The starting design was a nanobody directed at a nuclear transport factor 2 family protein from Bacteroidota. Its CDR2 and nearby framework lay along a helical stretch of the target, while CDR1 and CDR3 reached the end of that stretch and the neighbouring strands. All structures and outcomes here were computed, with effects on binding predicted from modelled interfaces and never measured.

Target sequence: MDKRAIAEAFSTGNFEPCLPYVTQETIWNTPGEQYLTGKGEIEAFCRTIAAYFASVTTDFRQLGVIEDDSGVAINGTAEFIRDGQLVSRASSCDVYRFDESNRIISIHSYCITERETPMSKKQPA

Starting nanobody: QVQLQESGGGLVQAGGSLRLSCAASGSISENDLFTWYRQAPGKQREWVATMADEDLIIYASSVEGRFTLSRDNAKNTVYLQMNSLKPEDTAVYYCNLMTPSGNYWGQGTQVTVSS

Predicted structure:
């Protein structure tokens, strides 16, 4: 896979094709939340996230991609739906750096849950 | 709304054990992710362990083999059993629940391991 394809797969939660590109030196930093290092921790966390995503419906919309010879940045939005109801929206930006062999050096993930406007209507039961 | 309350922290000598609890109130799905984090003074918040379900529990390499995460669904509570504690385990331990409505955090419980 090329760098953009790896980044797009990872950002949409399609982790399995990405795992061969994760190394013992790869970092995954979600500032203010978590800092993972190495293939073992990243693969293990990807399994928990995949299990979580099996329990929700995610409507991800990619807004843009910026890339150069060594990196890819992807921003987008996601809507999370459980039991047929929209639960929340998030805006995201994932920044990837790669080595010359397309192995992942770093992933920096920024996810901001959108604040709801005060609700003026009740949802059906 | 989900509220999380940690308990069970305290002072313990190196080699000792503690059991932390994270009790959740409100509506929780069995598929929501419970995670323990810890933060020592002057350091980044560090991932400790995550439970996706009873068959998928993962640990940071620094605690694997010493810490055990378990869940009591009847009480909506997860437990972190910490054995063979070391001074470097000293931190505030935070419980996190990841849900589609957002991430919920407890206020933290202090664990101090003396040499």
């Amino acid at each position: 896979m090329d760098k953009r394809a790896i980044a797009e797969a990872f950002s949409t939660g399609n982790f399995e094709p990405c795992l061969p590109y994760v190394t013992q030196e790869t970092i995954w930093n979600t500032p203010g939340e978590q800092y993972l290092t190495g293939k073992g921790e990243i693969e293990a966390f990807c399994r928990t996230i995949a299990a979580y995503f099996a329990s929700v419906t995610t409507d991800f919309r990619q807004l843009g991609v910026i890339e150069d010879d060594s990196g890819v940045a992807i921003n987008g939005t996601a809507e999370f739906i459980r039991d047929g109801q929209l639960v929340s929206r998030a805006s995201s930006c994932d920044v990837y750096r790669f080595d010359e062999s397309n192995r992942i050096i770093s992933i920096h993930s920024y996810c901001i849950t959108e604040r709801e406007t005060p609700m003026s209507k009740k949802q059906p039961a | 709304q989900v509220q999380l309350q940690e308990s069970g922290g305290g002072l313990v000598q190196a080699g000792g054990s503690l059991r932390l609890s994270c009790a959740a109130s409100g509506s929780i799905s069995e598929n929501d992710l419970f995670t323990w984090y810890r933060q020592a003074p002057g350091k980044q918040r560090e991932w400790v362990a995550t439970m996706a379900d009873e068959d998928l529990i993962i640990y940071a390499s620094s605690v694997e083999g010493r810490f055990t995460l378990s869940r009591d669904n009847a009480k909506n509570t997860v437990y972190l059993q910490m054995n063979s504690l070391k001074p470097e385990d000293t931190a505030v331990y935070y419980c996190n629940l990841m849900t589609p409505s957002g991430n919920y955090w407890g206020q933290g419980t202090q664990v101090t391991v003396s040499s």

Residues are numbered sequentially along each chain, not by an antibody scheme. Binder L33, M98 and P100 gathered around target Y52, binder T50, A52, L56 and I58 covered target T48, and binder D32 formed a salt bridge with target R82. Every replacement was made in the binder, and each candidate was compared with the baseline, the best design up to that point.

## Candidate 1: position 31

N31→R changed a CDR1 residue that had rested against target S55. The candidate's predicted affinity came out ahead of the starting design's. The arginine kept that contact, reached target R82 and formed a salt bridge with target D83, which probably outweighed the cost of approaching R82's positive charge. Binder R45 and W47 also gained contacts with target G32 and A44, respectively. This became the baseline.

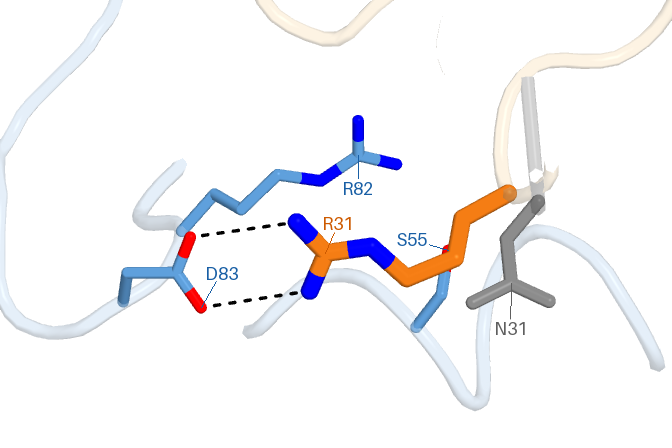
N31→R with target S55, R82 and D83, showing the old side chain in gray, the new one in orange and target residues in blue. Each close-up shows one of several predicted models, with close polar atoms joined by dashes; some don't hold up in repeat predictions, and the text doesn't count them.

## Candidate 2: position 103

N103→S shortened a CDR3 residue that hydrogen-bonded to target E33. In short, the prediction was no real change in binding. Serine made the same bond, and binder W105 added one to E33, so either small polar residue seemed adequate. The baseline stayed.

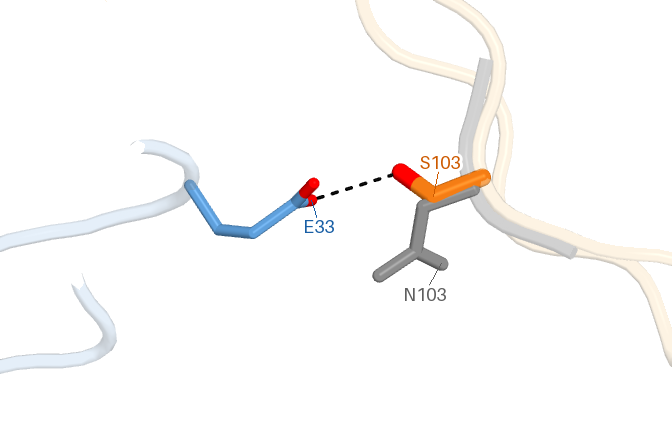
N103→S beside target E33.

## Candidate 3: positions 31, 32 and 98

R31→Q and D32→V altered the CDR1 partners of target D83 and R82, and M98→Q altered a CDR3 contact with target Y52. With these replacements, recognition of the target was expected to deteriorate sharply. No reliable binding arrangement emerged. Losing both charges while putting a polar group beside the tyrosine ring was a plausible cause, though the effects could not be separated.

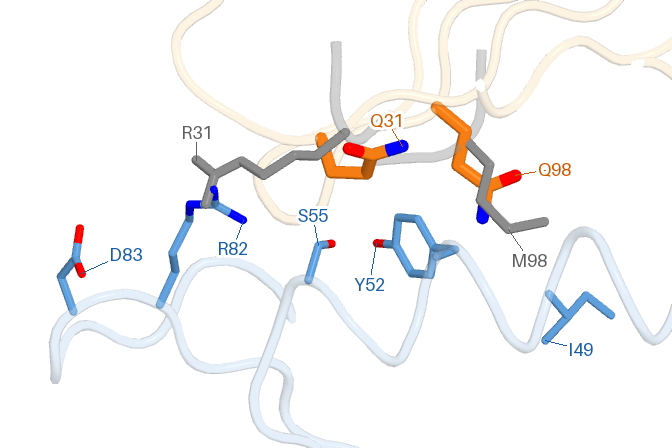
R31→Q and M98→Q with target I49, Y52, S55, R82 and D83.

## Candidate 4: positions 31, 33 and 52

R31→E reversed the charge facing target D83. It came with L33→I, at a residue touching target T48 and Y52, and A52→L, at a CDR2 residue against target T48. The predicted verdict was a severely impaired binder. The model could not place it with confidence. Repulsion from D83 or crowding at T48 may have contributed.

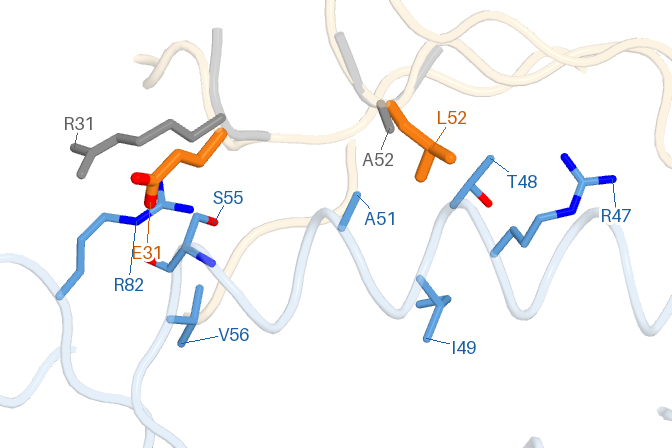
R31→E and A52→L, laid onto the earlier design's pose, with target R47, T48, I49, A51, S55, V56 and R82.

## Candidate 5: positions 31, 98 and 101

R31→N removed the partner of target D83, M98→R changed the residue against target Y52, and S101→A changed one that grazed target V87, S88 and T113. Together they greatly reduced predicted binding. N31 touched only target S55, R98 left Y52 for a salt bridge with target E33, and A101 remained marginal. Binder S29 gained a hydrogen bond to target R82, while binder P100 lost target V56. Asparagine had already proved the less favored residue at 31, and the new salt bridge evidently did not offset the combined losses.

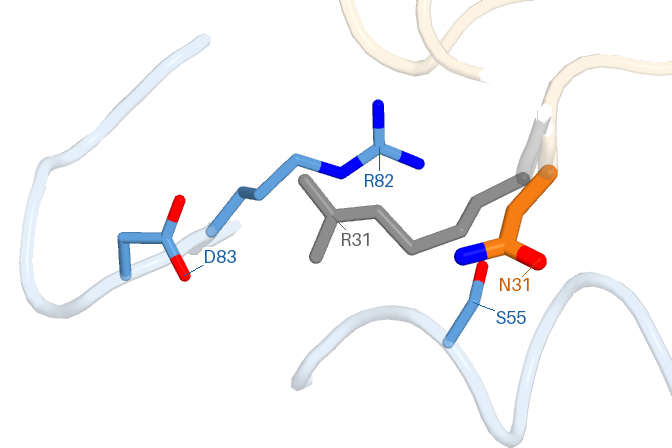
R31→N with target S55, R82 and D83.

## Candidate 6: positions 58 and 98

I58→S shrank a CDR2 residue lying on target A44, R47 and T48, and M98→L changed the contact with target Y52. Set against the baseline, this candidate came out ahead in predicted affinity. S58 hydrogen-bonded to target T48 and the backbone of A44, while L98 stayed against Y52. Binder W47 gained target F45, although binder L33 lost T48 and binder R45 lost its bond to target G32. A small hydroxyl plausibly suited the helix's polar groups, but neither replacement was tested alone. Both entered the baseline.

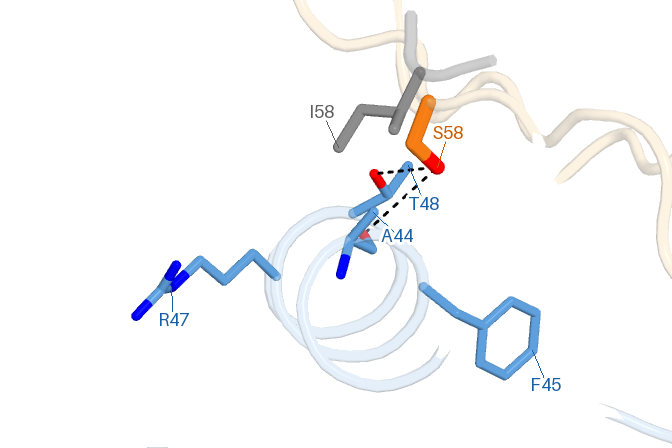
I58→S with target A44, F45, R47 and T48.

## Candidate 7: position 29

S29→G removed a CDR1 side chain that only brushed target R82. The upshot was weaker predicted binding. Glycine made no lasting contact. So faint a loss hardly explained the result, though added flexibility might have unsettled the loop carrying binder R31 and D32. Serine was kept.

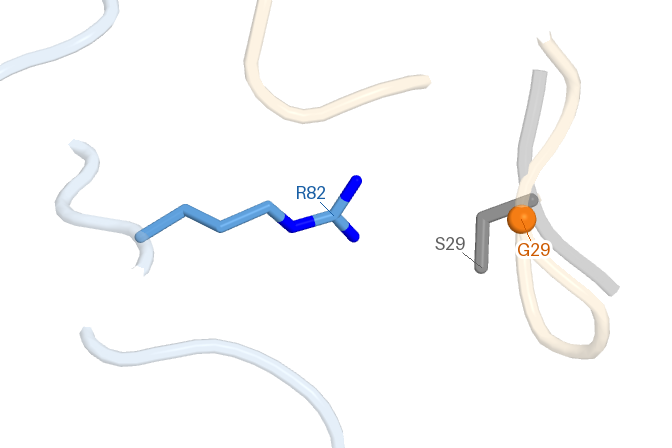
S29→G near target R82.

## Candidate 8: positions 53, 56 and 103

In CDR2, D53→N changed a residue with no persistent target contact, and L56→M changed one lying on target T48. N103→S returned, at a position now only lightly touching target E33. Recognition of the target was expected to improve. M56 settled against target A51, N53 just reached the same residue, and binder S103 and W105 both hydrogen-bonded to E33. Since N103→S had been neutral on an earlier baseline, the CDR2 pair seemed the likelier source of the gain. All three were carried forward.

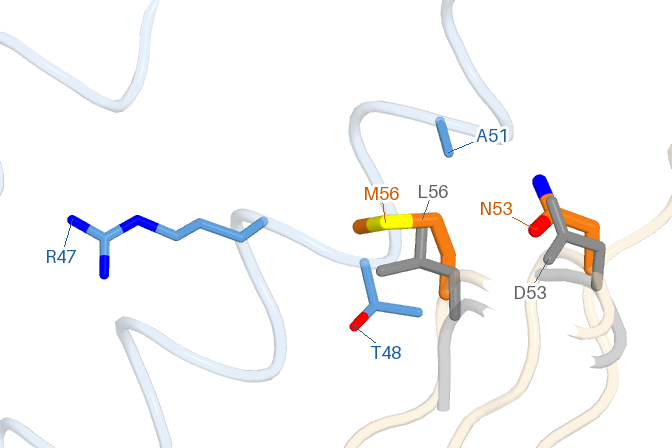
L56→M and D53→N with target R47, T48 and A51.

## Candidate 9: position 52

A52→T enlarged a CDR2 residue that sat against target T48. The computed verdict was an impaired binder. Threonine touched target Y52 instead of T48, suggesting that its branched side chain fitted poorly where CDR2 met the helix. Alanine stayed.

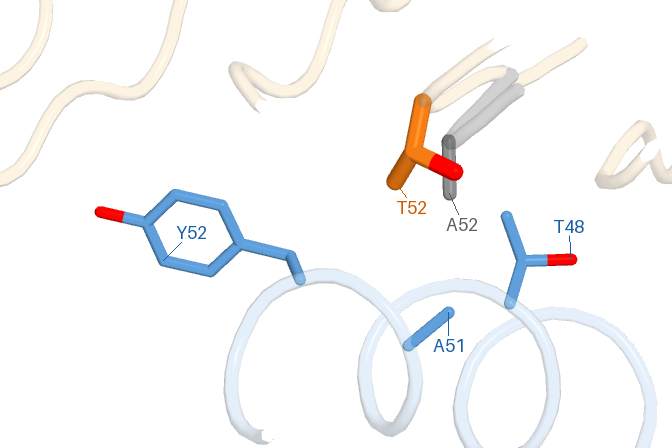
A52→T with target T48, A51 and Y52.

## Candidate 10: position 53

N53→D restored the original aspartate at a position skimming target A51. This reduced predicted binding. D53 held no consistent contact, and binder M56 lost A51 too. The reversal supported a contribution from N53 itself, perhaps because a neutral amide was easier than a charge to bring near the helix. Asparagine was retained.

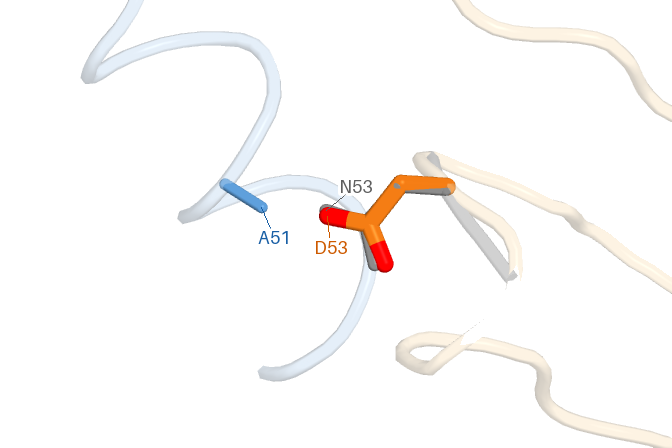
N53→D near target A51.

## Candidate 11: positions 58 and 101

S58→G removed the side chain that touched target A44 and bonded to T48, while S101→A changed the marginal contact with target V87, S88 and T113. Predicted affinity fell behind the baseline's. G58 bonded to T48 through its backbone but lost A44, and A101 remained peripheral. Binder R45 gained a backbone bond with target Y35, and binder W47 reached A44. Losing serine's fit at 58 was a reasonable explanation, though position 101 could not be excluded.

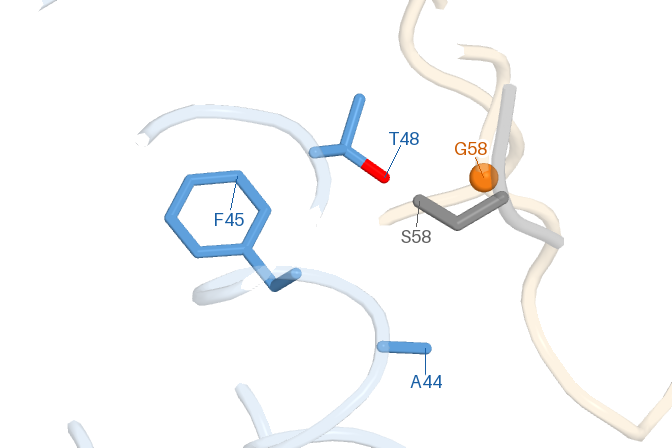
S58→G with target A44, F45 and T48.

## Candidate 12: position 32

D32→N neutralized the CDR1 residue paired with target R82. Put briefly, binding was predicted to be worse. The salt bridge became a hydrogen bond, and binder R31 added a backbone bond to R82. Because the two side chains are nearly the same shape, the result pointed to the negative charge as what mattered. Aspartate stayed.

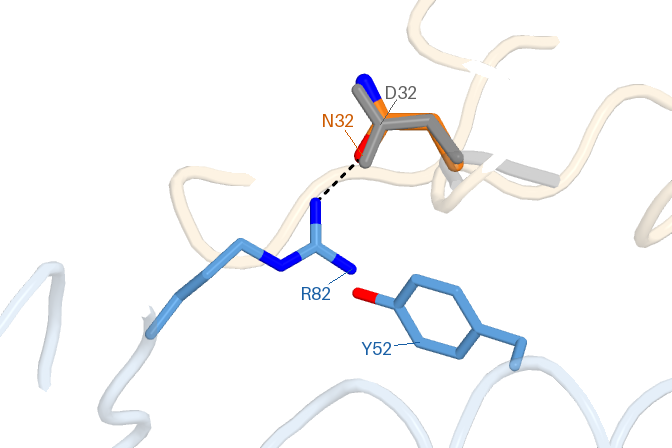
D32→N with target Y52 and R82.

## Candidate 13: positions 32, 58 and 98

D32→G removed the partner of target R82, S58→N enlarged the residue at target A44 and T48, and L98→G removed the side chain against target Y52. Recognition was expected to deteriorate greatly. The modelling found no trustworthy placement. Stripping both a salt bridge and a hydrophobic contact, while loosening two loops, probably cost too much.

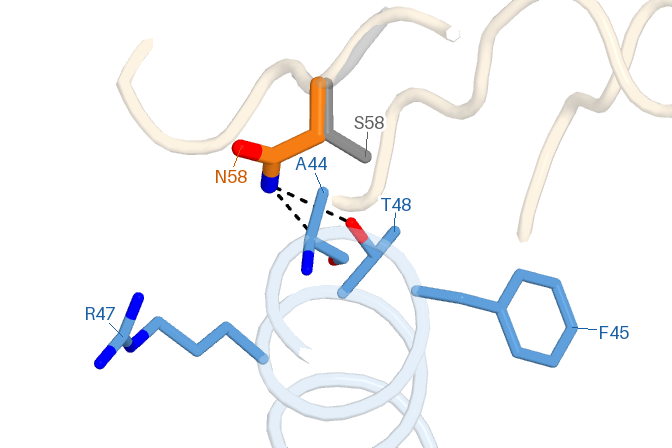
S58→N with target A44, F45, R47 and T48.

## Candidate 14: positions 31 and 100

R31→V removed the partner of target D83. P100→V changed a CDR3 residue nestled among target V56, R82 and V87, with its backbone bonded to target S88. The predicted verdict was a much poorer binder. V100 kept proline's contacts, but V31 touched only target S55. Binder A52 lost target T48, and binder S103 and W105 lost their bonds to target E33. The missing salt bridge and the loss of proline's rigidity could each have contributed.

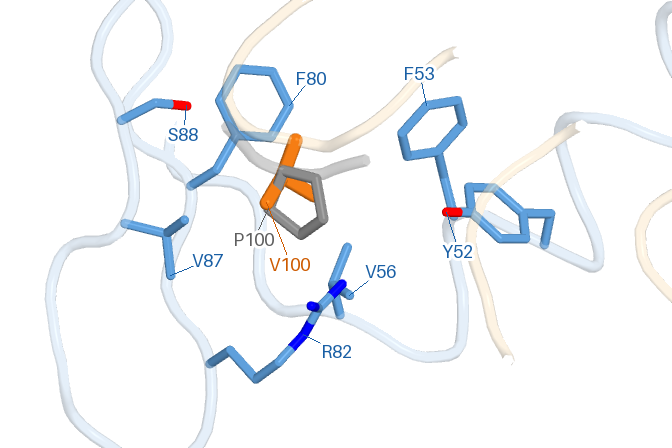
P100→V with target Y52, F53, V56, F80, R82, V87 and S88.

## Candidate 15: positions 58 and 100

S58→N changed the residue at target A44 and T48, and P100→F put an aromatic ring at the position among target V56, R82 and V87. The pair sharply reduced predicted binding. N58 preserved serine's contacts, and F100 reached further, to target Y52, F53 and F80. However, binder R31 and D32 lost their salt bridges, and binder A52 lost target T48. The bulky ring may have gained local contact by displacing the rest of the interface, although it was not tested alone.

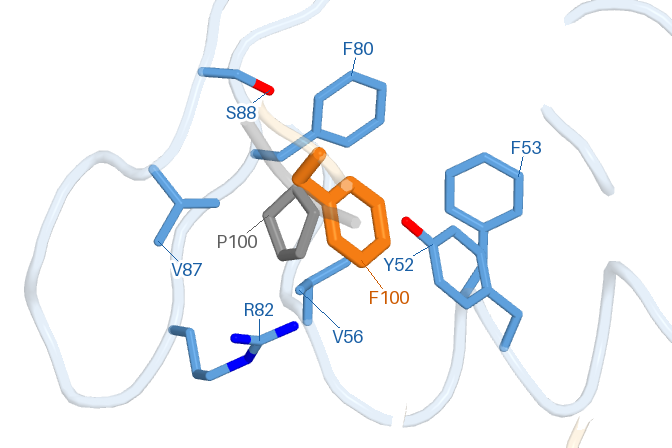
P100→F with target Y52, F53, V56, F80, R82, V87 and S88.

## Candidate 16: positions 31, 32 and 57

R31→K and D32→N changed the partners of target D83 and R82, while I57→G removed a CDR2 side chain that grazed target T48. Predicted affinity came out far behind the baseline's. No dependable complex was modelled. D32→N had already been unfavorable alone, and glycine may have loosened CDR2, so whether lysine could stand in for arginine remained open.

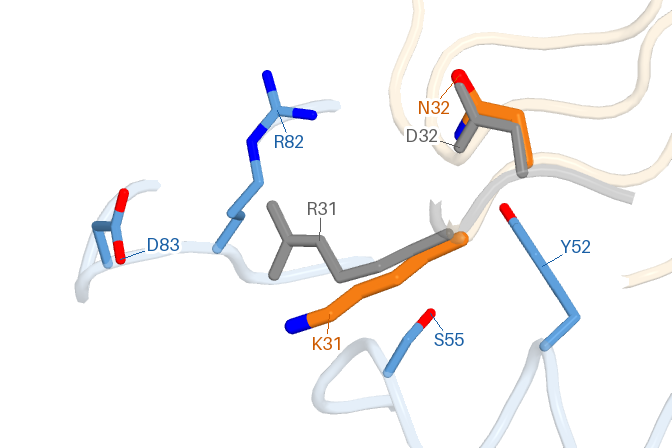
R31→K and D32→N with target Y52, S55, R82 and D83.

## The resulting design

The best design overall was candidate 8, carrying N31→R, D53→N, L56→M, I58→S, M98→L and N103→S. Its predicted binding was far better than that of the starting design, and its interface was modelled with confidence.

Final nanobody: QVQLQESGGGLVQAGGSLRLSCAASGSISERDLFTWYRQAPGKQREWVATMANEDMISYASSVEGRFTLSRDNAKNTVYLQMNSLKPEDTAVYYCNLLTPSGSYWGQGTQVTVSS

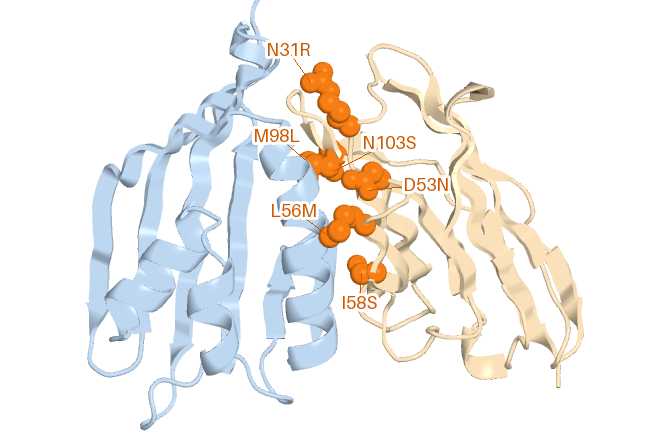
The whole final complex, with the target in pale blue, the binder in pale orange and side chains that differ from the start as orange spheres.

## What the target wants

The predictions favored complementary charges in CDR1, with binder R31 facing target D83 and binder D32 facing target R82. Single replacements supported both choices. Along the target helix they favored a small A52 against T48 and a neutral N53 near A51. Binder S58, hydrogen-bonding to target T48, and binder M56, against target A51, also suited the helix, though they arrived alongside other replacements.

Around target Y52, the favored designs kept hydrophobic side chains at binder 33 and 98, with compact P100 beside target V56 and V87. The framework contributed too, with binder W47 on target L36, E41 and F45, and binder Y37 and W105 bonding to target Q34 and E33, respectively. At binder 103, asparagine and serine were about equal in the direct comparison.

The predictions argued against removing either CDR1 charge, enlarging position 52, restoring aspartate at 53 or placing glycine at 29. Replacing P100, or putting glycine or a polar residue at 98, also looked unfavorable, but only in combinations. New local contacts were no reason to keep a candidate when they came at the expense of the CDR1 salt bridges.